# Side-chain swaps in a minibinder against a Porphyromonas 4'-phosphopantetheinyl transferase domain

The target is a 4'-phosphopantetheinyl transferase domain-containing protein from Porphyromonas, and the sequence used here may be just one domain of it.

Target sequence: MQLIPIEIPGILVGRFEKGSDNKREDERQRISLLLRRVFPHDTPQIGHLPSGKPILDSAHNISISHTGSYGAIYVTPSSLIPGIDIEMLSDRALRVAPRFMNEQEYEWLMSADEARRRLLATIIWSAKETAYKIFNPSDASLKRFDAALPFELPSENTLFSFELIYSDSCTGDILIPVQALCTGEFILTCACHCSHSR

The starting binder is an 81-residue minibinder: MKIKDLSKEELQILINHVIMLQASGRVGEIDDANISPDMREALKNFIAEHEGEYAYLGDEDDIIEAVAEKFLEEGEALLAQ

Predicted complex (target, then binder):
């Protein structure tokens, strides 16, 4: 396991060598290794809510993501609800962008050159997946989240942030600050939300 | 249980879950999605029915992704009726 330095408290990202024929067992072991680095003396057990959302048997919350040879966790105090998502850079998000983007997002995406479109689509997708893990809308729709546009893409391997807006009929709009990292291989997004703020 | 047997609301929720998995290349993880037993059965039956059509792709992840695209096309067409 090789740890990837992420300068956000509670986040660990690891790169792992090829595993066995049992992909699910490999993913479970990778996440367990990351969690032991956070809690080396008394590593909590990972459970799941009926929704499939991971939980810890401790006073902490967790979000989990894995892609290719990478695993990522975000561990927070129980007063915060974390979200994390890690994606390999590909054409996937761009191909399905109309299925998760609103009209303004899609117009902004299509105004960019081809190389930037792949990156922007993957970033917005990953950010909406991160927000979904925090808010879990009952219809599972990522169109409940709107990106605040425009935002700037910095150089590779530089943390940056932008905002999503979650429209909630009872409380009005909820602003979700998302932190992101783009490497040459993957995109990472993360966010957290105070469980007492709404 | 077939996808045509789902209500429009159920089918829309299932489609939204498959979109999330498709964009991340994780359609094989649909068993972990927060969906009803009827939705899960309908999608599993759809995958079992169609995965053989894509066996020429070789890679299991490529096969499941192609089946997911077929599901989305057929599901969206059913919603439009």

The site spans helices, strands and loops of the target. It offers hydrophobic side chains (Val96, Trp125, Tyr132, Leu142), helical arginines (Arg24, Arg92, Arg95, Arg99), glutamates (Glu27, Glu87, Glu129) and a loop that includes Asp139, Ala140 and Ser141. The binder meets it with helix 1, the following loop and helix 3.

All structures and binding effects here are computed, not measured. Each mutant is built on the best design so far, called the reference, and compared with it.

## Ile19Met + Asn34Lys

The first mutant pairs Ile19Met in binder helix 1 with Asn34Lys in the loop, and predicted affinity falls. In the reference, Ile19 rests against target Arg99 and Asn34 against target Ser51. The mutant cannot be placed reliably on the target, so there are no new contacts to compare, and either swap could be responsible. The starting design remains the reference.

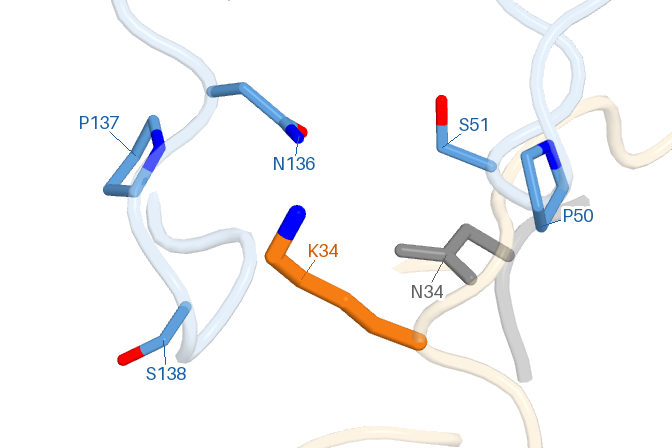
Asn34Lys overlaid on the reference pose near target Pro50, Ser51 and Ser138, with the old side chain gray, the new one orange and target residues blue. Dashes in these pictures mark polar contacts in a single prediction; only those that persist from model to model count as bonds in the text.

## Asn16Trp + Ala23Met

Putting Asn16Trp + Ala23Met into helix 1 gives a large predicted loss. Binder Asn16 normally hydrogen-bonds to the backbone of target Asp139 and lies against Ala140 and Ser141, while binder Ala23 touches target Trp125.

No dependable binding mode emerges for the mutant. Tryptophan is unlikely to reproduce the geometry of a small amide, and methionine needs more room than alanine, so both swaps are suspects. Neither is kept.

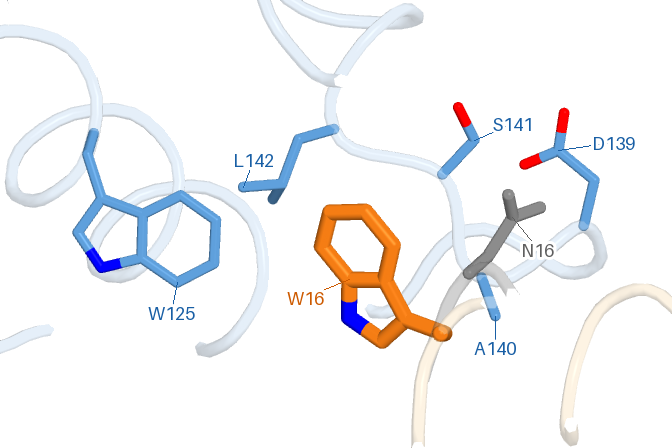
Asn16Trp with target Trp125 and the loop from Asp139 to Leu142.

## Ile19Val + Glu69Tyr

With Ile19Val in helix 1 and Glu69Tyr in helix 3, predicted affinity rises. Valine keeps the contact that isoleucine makes with target Arg99. Binder position 69 gives up its salt bridge to that arginine, and the tyrosine lies against target Arg95 instead. Binder Glu76 also settles against Arg99.

An aromatic ring can cover the flat head or aliphatic stem of an arginine, which may repay the lost charge pair, although the two swaps cannot be credited separately. This mutant becomes the reference.

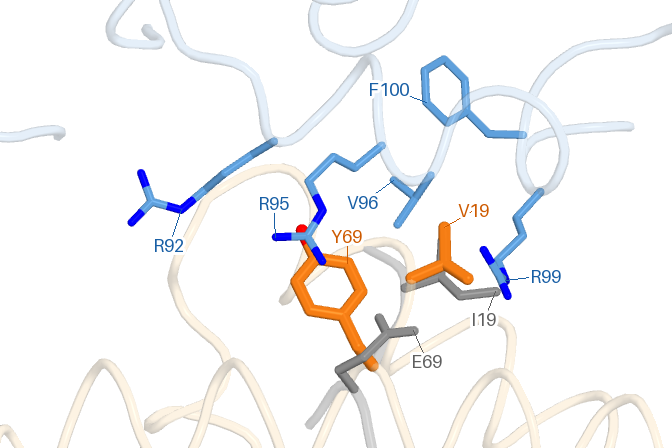
Ile19Val + Glu69Tyr beside target Arg92, Arg95, Val96 and Arg99.

## Ala23Glu + Arg26Asp

Ala23Glu + Arg26Asp adds acids to helix 1 and the loop, and predicted affinity falls sharply. In the current reference, binder Ala23 sits against target Trp125, and binder Arg26 forms a salt bridge with target Glu129.

The mutant's placement is too uncertain to read. Plausibly, a carboxylate is costly to bury beside the tryptophan, and an aspartate at 26 turns attraction into repulsion. Both swaps are dropped.

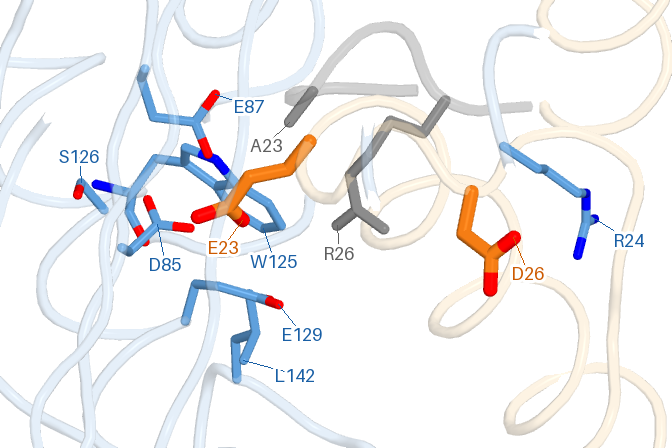
Ala23Glu + Arg26Asp overlaid on the reference pose, among target Arg24, Glu87, Trp125 and Glu129.

## Ile64Leu + Glu65Asp

The helix 3 pair Ile64Leu + Glu65Asp leaves predicted affinity essentially unchanged. Binder position 64 has no persistent contact with the target as either residue. At 65, aspartate maintains the salt bridge to target Arg92, suggesting that this pairing tolerates a shorter acid. The reference stays as it is.

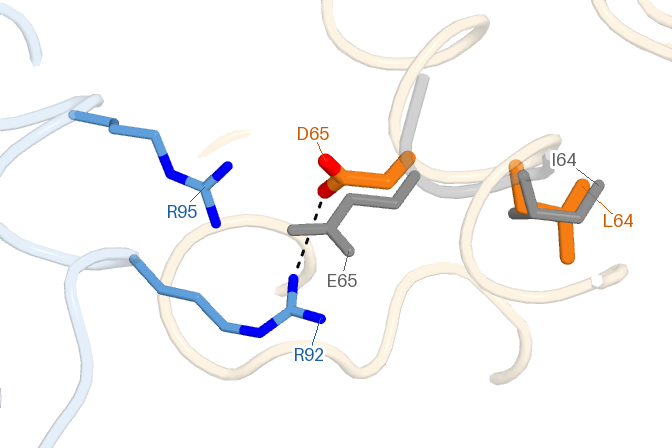
Ile64Leu + Glu65Asp with target Arg92 and Arg95.

## Gln22Leu

The single swap Gln22Leu in helix 1 brings a large predicted gain. Glutamine only grazes target Arg92 and Val96, whereas leucine nestles against Val96. Binder Val19 and Tyr69 now reach Val96 too, although binder Glu76 loses its packing against target Arg99.

The likely explanation is that replacing a polar amide with a branched hydrocarbon completes a small hydrophobic cluster around the target valine. Leu22 is carried forward in the new reference.

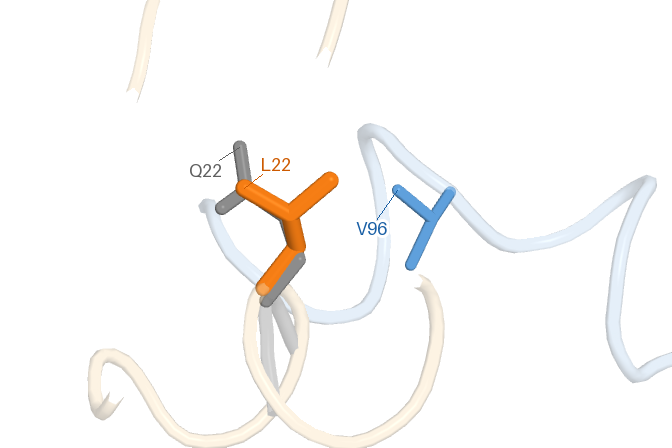
Gln22Leu next to target Val96.

## Leu22Ala + Asp32Glu

Combining Leu22Ala with the loop swap Asp32Glu produces a predicted loss. Alanine gives up the contact with target Val96 and merely brushes Arg92. Binder position 32 forms a salt bridge to target Arg24 with either acid. That points to the missing leucine as the more likely cause, without clearing Asp32Glu. Neither swap is adopted.

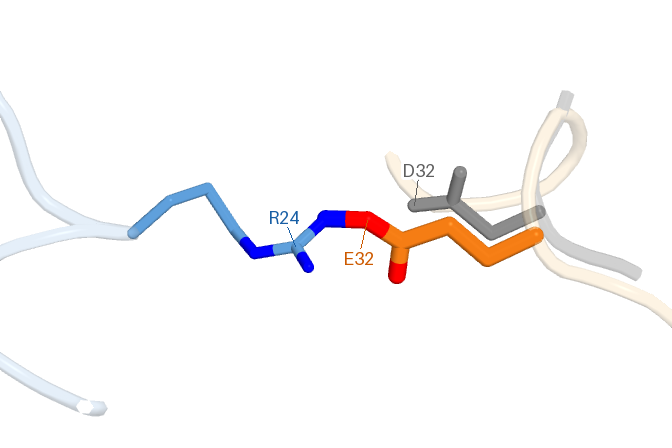
Asp32Glu beside target Arg24.

## Val19Ser + Asp32Glu

When Asp32Glu comes with Val19Ser instead, predicted affinity falls steeply. Glu32 again pairs with target Arg24. Serine still touches target Arg99 but loses valine's contact with Val96, and binder Tyr69 comes away from Val96 as well.

A small hydroxyl side chain probably leaves the hydrophobic cluster incomplete. Since this mutant and the previous one share Glu32, serine at 19 appears more costly than alanine at 22 in that background. The reference is unchanged.

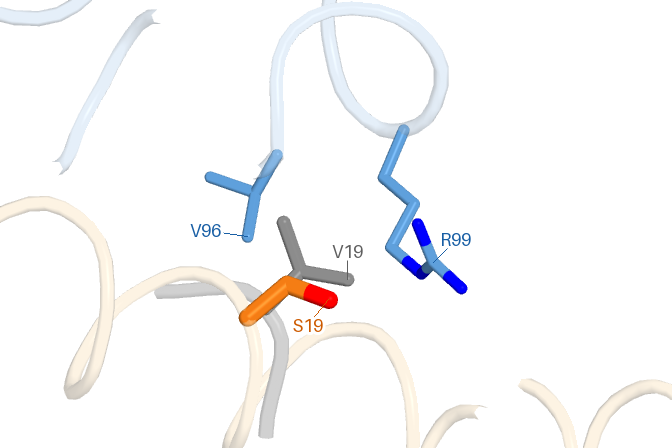
Val19Ser with target Val96 and Arg99.

## Val19Trp + Leu72Gln

Val19Trp in helix 1 plus Leu72Gln in helix 3 results in a large predicted loss. In the reference, both binder residues lean on target Arg99, and Val19 also meets target Val96.

The mutant has no trustworthy modelled position. Tryptophan may be too big for the space that valine fills, and glutamine may cover the arginine's stem less well than leucine does. Both are discarded.

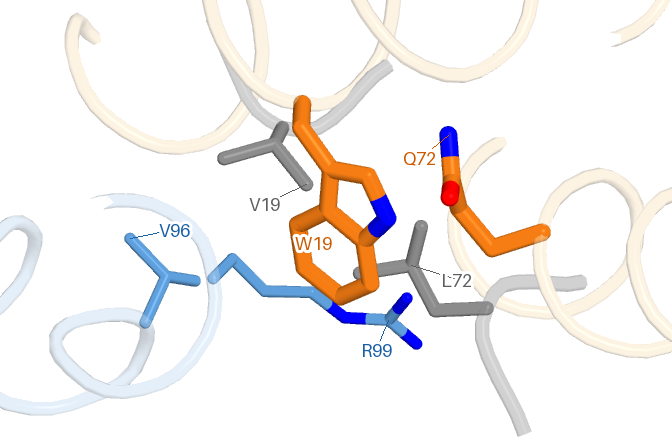
Val19Trp + Leu72Gln near target Val96 and Arg99.

## Ala23Trp + Tyr69Asp

Predicted affinity falls a long way with Ala23Trp + Tyr69Asp. Where alanine touches only target Trp125, tryptophan also contacts target Glu87, Ser90, Arg92, Ala93 and Thr122, with a hydrogen bond to Glu87. Binder Asp69 loses the tyrosine's hold on target Arg95 and Val96 and finds no lasting partner.

The whole binder shifts. Its Glu65 gains contacts with target Arg92 and Arg95, but its Ile13, Val19 and Asp32 part from target Asp139, Val96 and Arg24, respectively. The indole may be levering the binder out of place, and losing the tyrosine may add to the cost. A residue can gain contacts while the interface as a whole suffers. The pair is not kept.

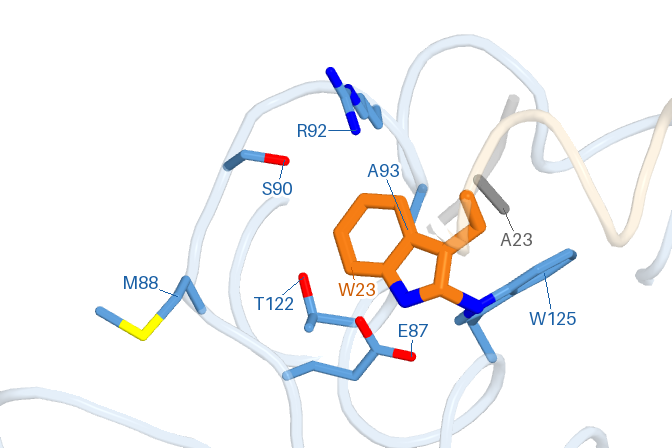
Ala23Trp among target Glu87, Ser90, Arg92, Ala93, Thr122 and Trp125.

## Val19Ile + Leu22Glu

Val19Ile + Leu22Glu restores the original residue at 19 and puts an acid at 22, for a large predicted loss. Glu22 forms salt bridges with target Arg92 and Arg95, and binder Glu65 also pairs with Arg95. However, neither swapped residue now touches target Val96, Ile19 retains only target Arg99, and binder Tyr69 leaves Arg95.

Surface salt bridges must compete with water, so they may be poor compensation for nonpolar packing. The reference keeps Val19 and Leu22.

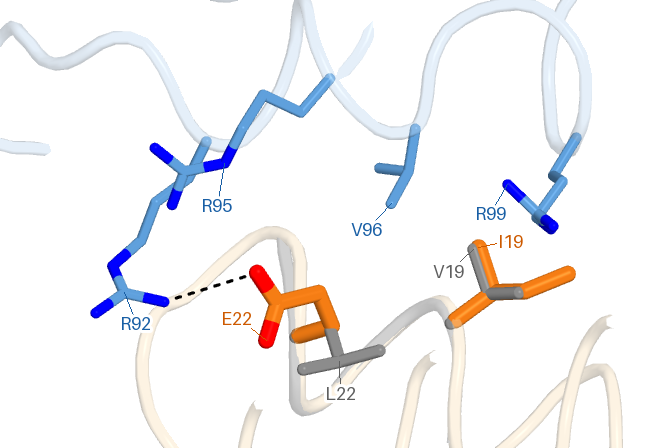
Val19Ile + Leu22Glu with target Arg92, Arg95, Val96 and Arg99.

## Lys2Glu

Lys2Glu reverses a charge near the binder's N-terminus, and predicted affinity stays about level. Neither side chain engages the target consistently from this loop position, which fits the lack of effect. Lys2 is retained.

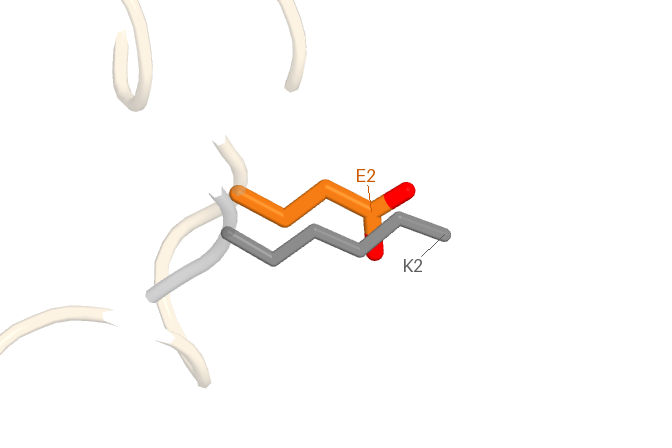
Lys2Glu, with no target residue near enough to be drawn.

## Gly25Trp

In the loop just after helix 1, Gly25Trp causes a large predicted loss. Glycine makes only glancing contact with target Arg92. Tryptophan lies against that arginine, and binder Glu65 gains a salt bridge to target Arg95.

These contacts do not explain the result. One possibility is that the loop relies on backbone angles that glycine adopts more easily than other residues. Gly25 stays.

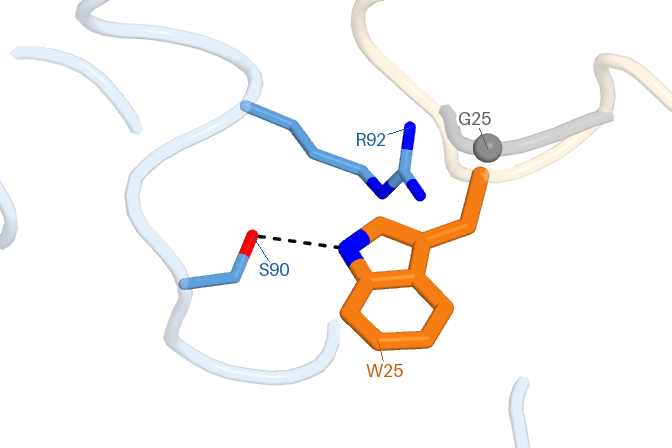
Gly25Trp beside target Ser90 and Arg92.

## Ala23Tyr + Gly25Gln

For Ala23Tyr + Gly25Gln, predicted affinity falls. Tyr23 keeps the contact with target Trp125, adds Glu87, Arg92 and Ala93, and hydrogen-bonds to Glu87, with a backbone hydrogen bond to Arg92 as well. Gln25 meets Arg92 more fully than glycine does. Elsewhere, binder Val19 reaches Trp125 and binder Arg26 pairs with target Glu27.

Again, the added contacts do not account for the outcome. Crowding or loop strain would fit, since every mutant that enlarges 23 or 25 fares worse. Neither swap goes forward.

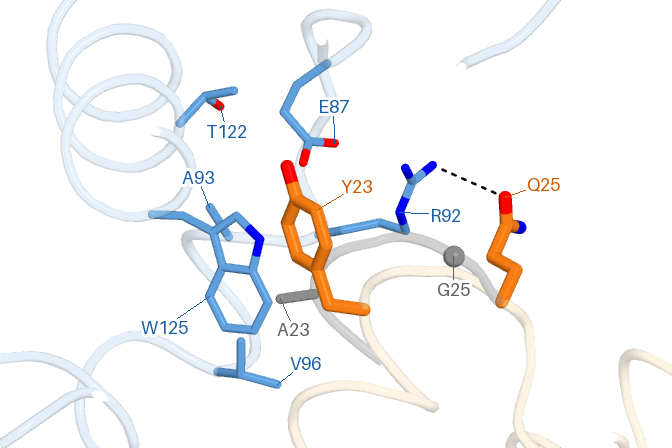
Ala23Tyr + Gly25Gln among target Glu87, Arg92, Ala93 and Trp125.

## Leu22Arg

A large predicted loss comes with Leu22Arg. The new side chain abandons target Val96 for Trp125, and the binder moves. Its Val19 loses Val96 and its Met20 loses Trp125, while its Asp61 picks up a salt bridge to target Lys23.

A long cation probably suits this position poorly because the target's valine is flanked by arginines. Leucine, which stays in the reference, is the only residue tried at 22 that sits snugly against Val96.

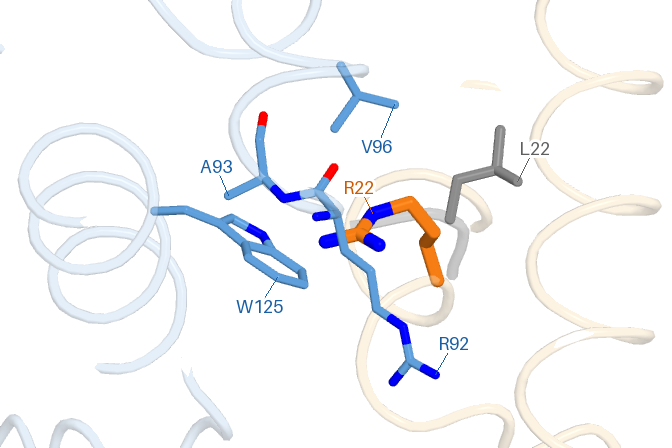
Leu22Arg with target Arg92, Ala93, Val96 and Trp125.

## Met20Glu

With Met20Glu in helix 1, predicted affinity falls heavily. Methionine fits among target Trp125, Tyr132 and Leu142. Glutamate retains only Trp125 and brings its negative charge close to target Glu129, while binder His17 loses touch with target Ala140.

This swap is made alone, so the loss traces to position 20. Reduced hydrophobic packing and charge repulsion probably both contribute. Met20 is kept.

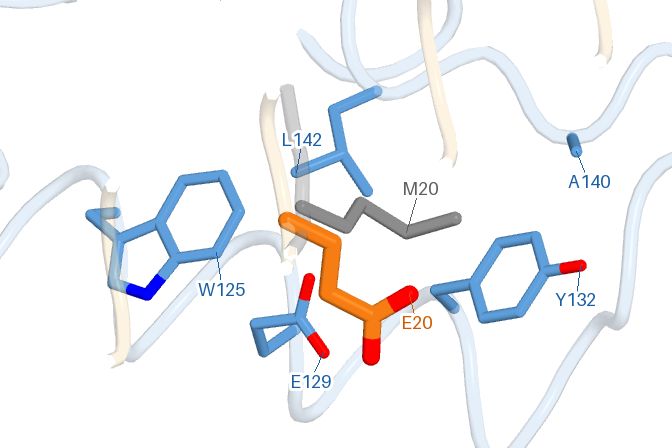
Met20Glu among target Trp125, Glu129, Tyr132, Ala140 and Leu142.

## Glu29Asp + Ala33Leu

The loop swaps Glu29Asp + Ala33Leu deliver a predicted gain. Binder Glu29 sits near the like charge of target Glu27, whereas the shorter aspartate forms a salt bridge with target Arg24. Binder position 33 has no stable target contact before or after.

Exchanging repulsion for attraction is the simplest reading, but leucine could also help by shaping the loop, and neither swap is tested alone. Both are carried forward.

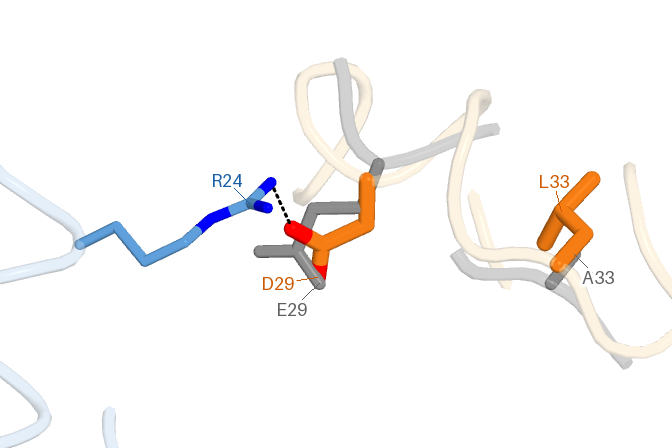
Glu29Asp + Ala33Leu with target Arg24.

## The final design

The best design overall carries Ile19Val + Gln22Leu + Glu29Asp + Ala33Leu + Glu69Tyr. It shows a large predicted gain over the start, and its interface is modelled with confidence.

Final sequence: MKIKDLSKEELQILINHVVMLLASGRVGDIDDLNISPDMREALKNFIAEHEGEYAYLGDEDDIIEAVAYKFLEEGEALLAQ

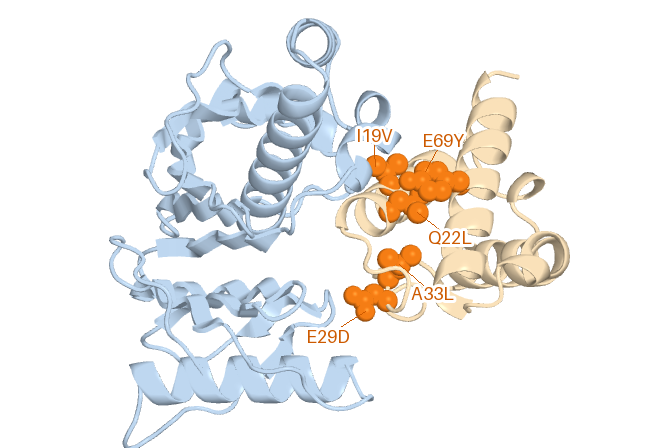
The whole final complex, with the target pale blue, the binder pale orange and the side chains that differ from the start as orange spheres.

## What this target wants from a binder

The predictions favor a hydrophobic face on helix 1, with the clearest evidence for binder Leu22 against target Val96 and binder Met20 among target Trp125, Tyr132 and Leu142. Compact Val19 and aromatic Tyr69, introduced together, complete the cover over Val96 and lie against target Arg99 and Arg95, respectively. In the final model, Tyr69 also hydrogen-bonds to Arg95.

Around that core, the favored design matches charges locally. Binder Asp29 and Asp32 pair with target Arg24, and binder Glu76 with target Arg99, which binder Leu72 also touches. Binder Arg26 meets target Glu27 and His66. The binder's Ile13, Asn16 and His17 line the target loop from Asp139 to Ser141, and its Asn34 rests on target Ser51, though none of these contributions is isolated.

The predictions argue against an acid at binder position 20, either charge at 22, and a tryptophan in place of Gly25. Paired swaps also caution against enlarging Ala23 or making position 19 polar or very bulky. Above all, they favor preserving the fit around target Val96 and Trp125 over adding salt bridges or large side chains that disturb it.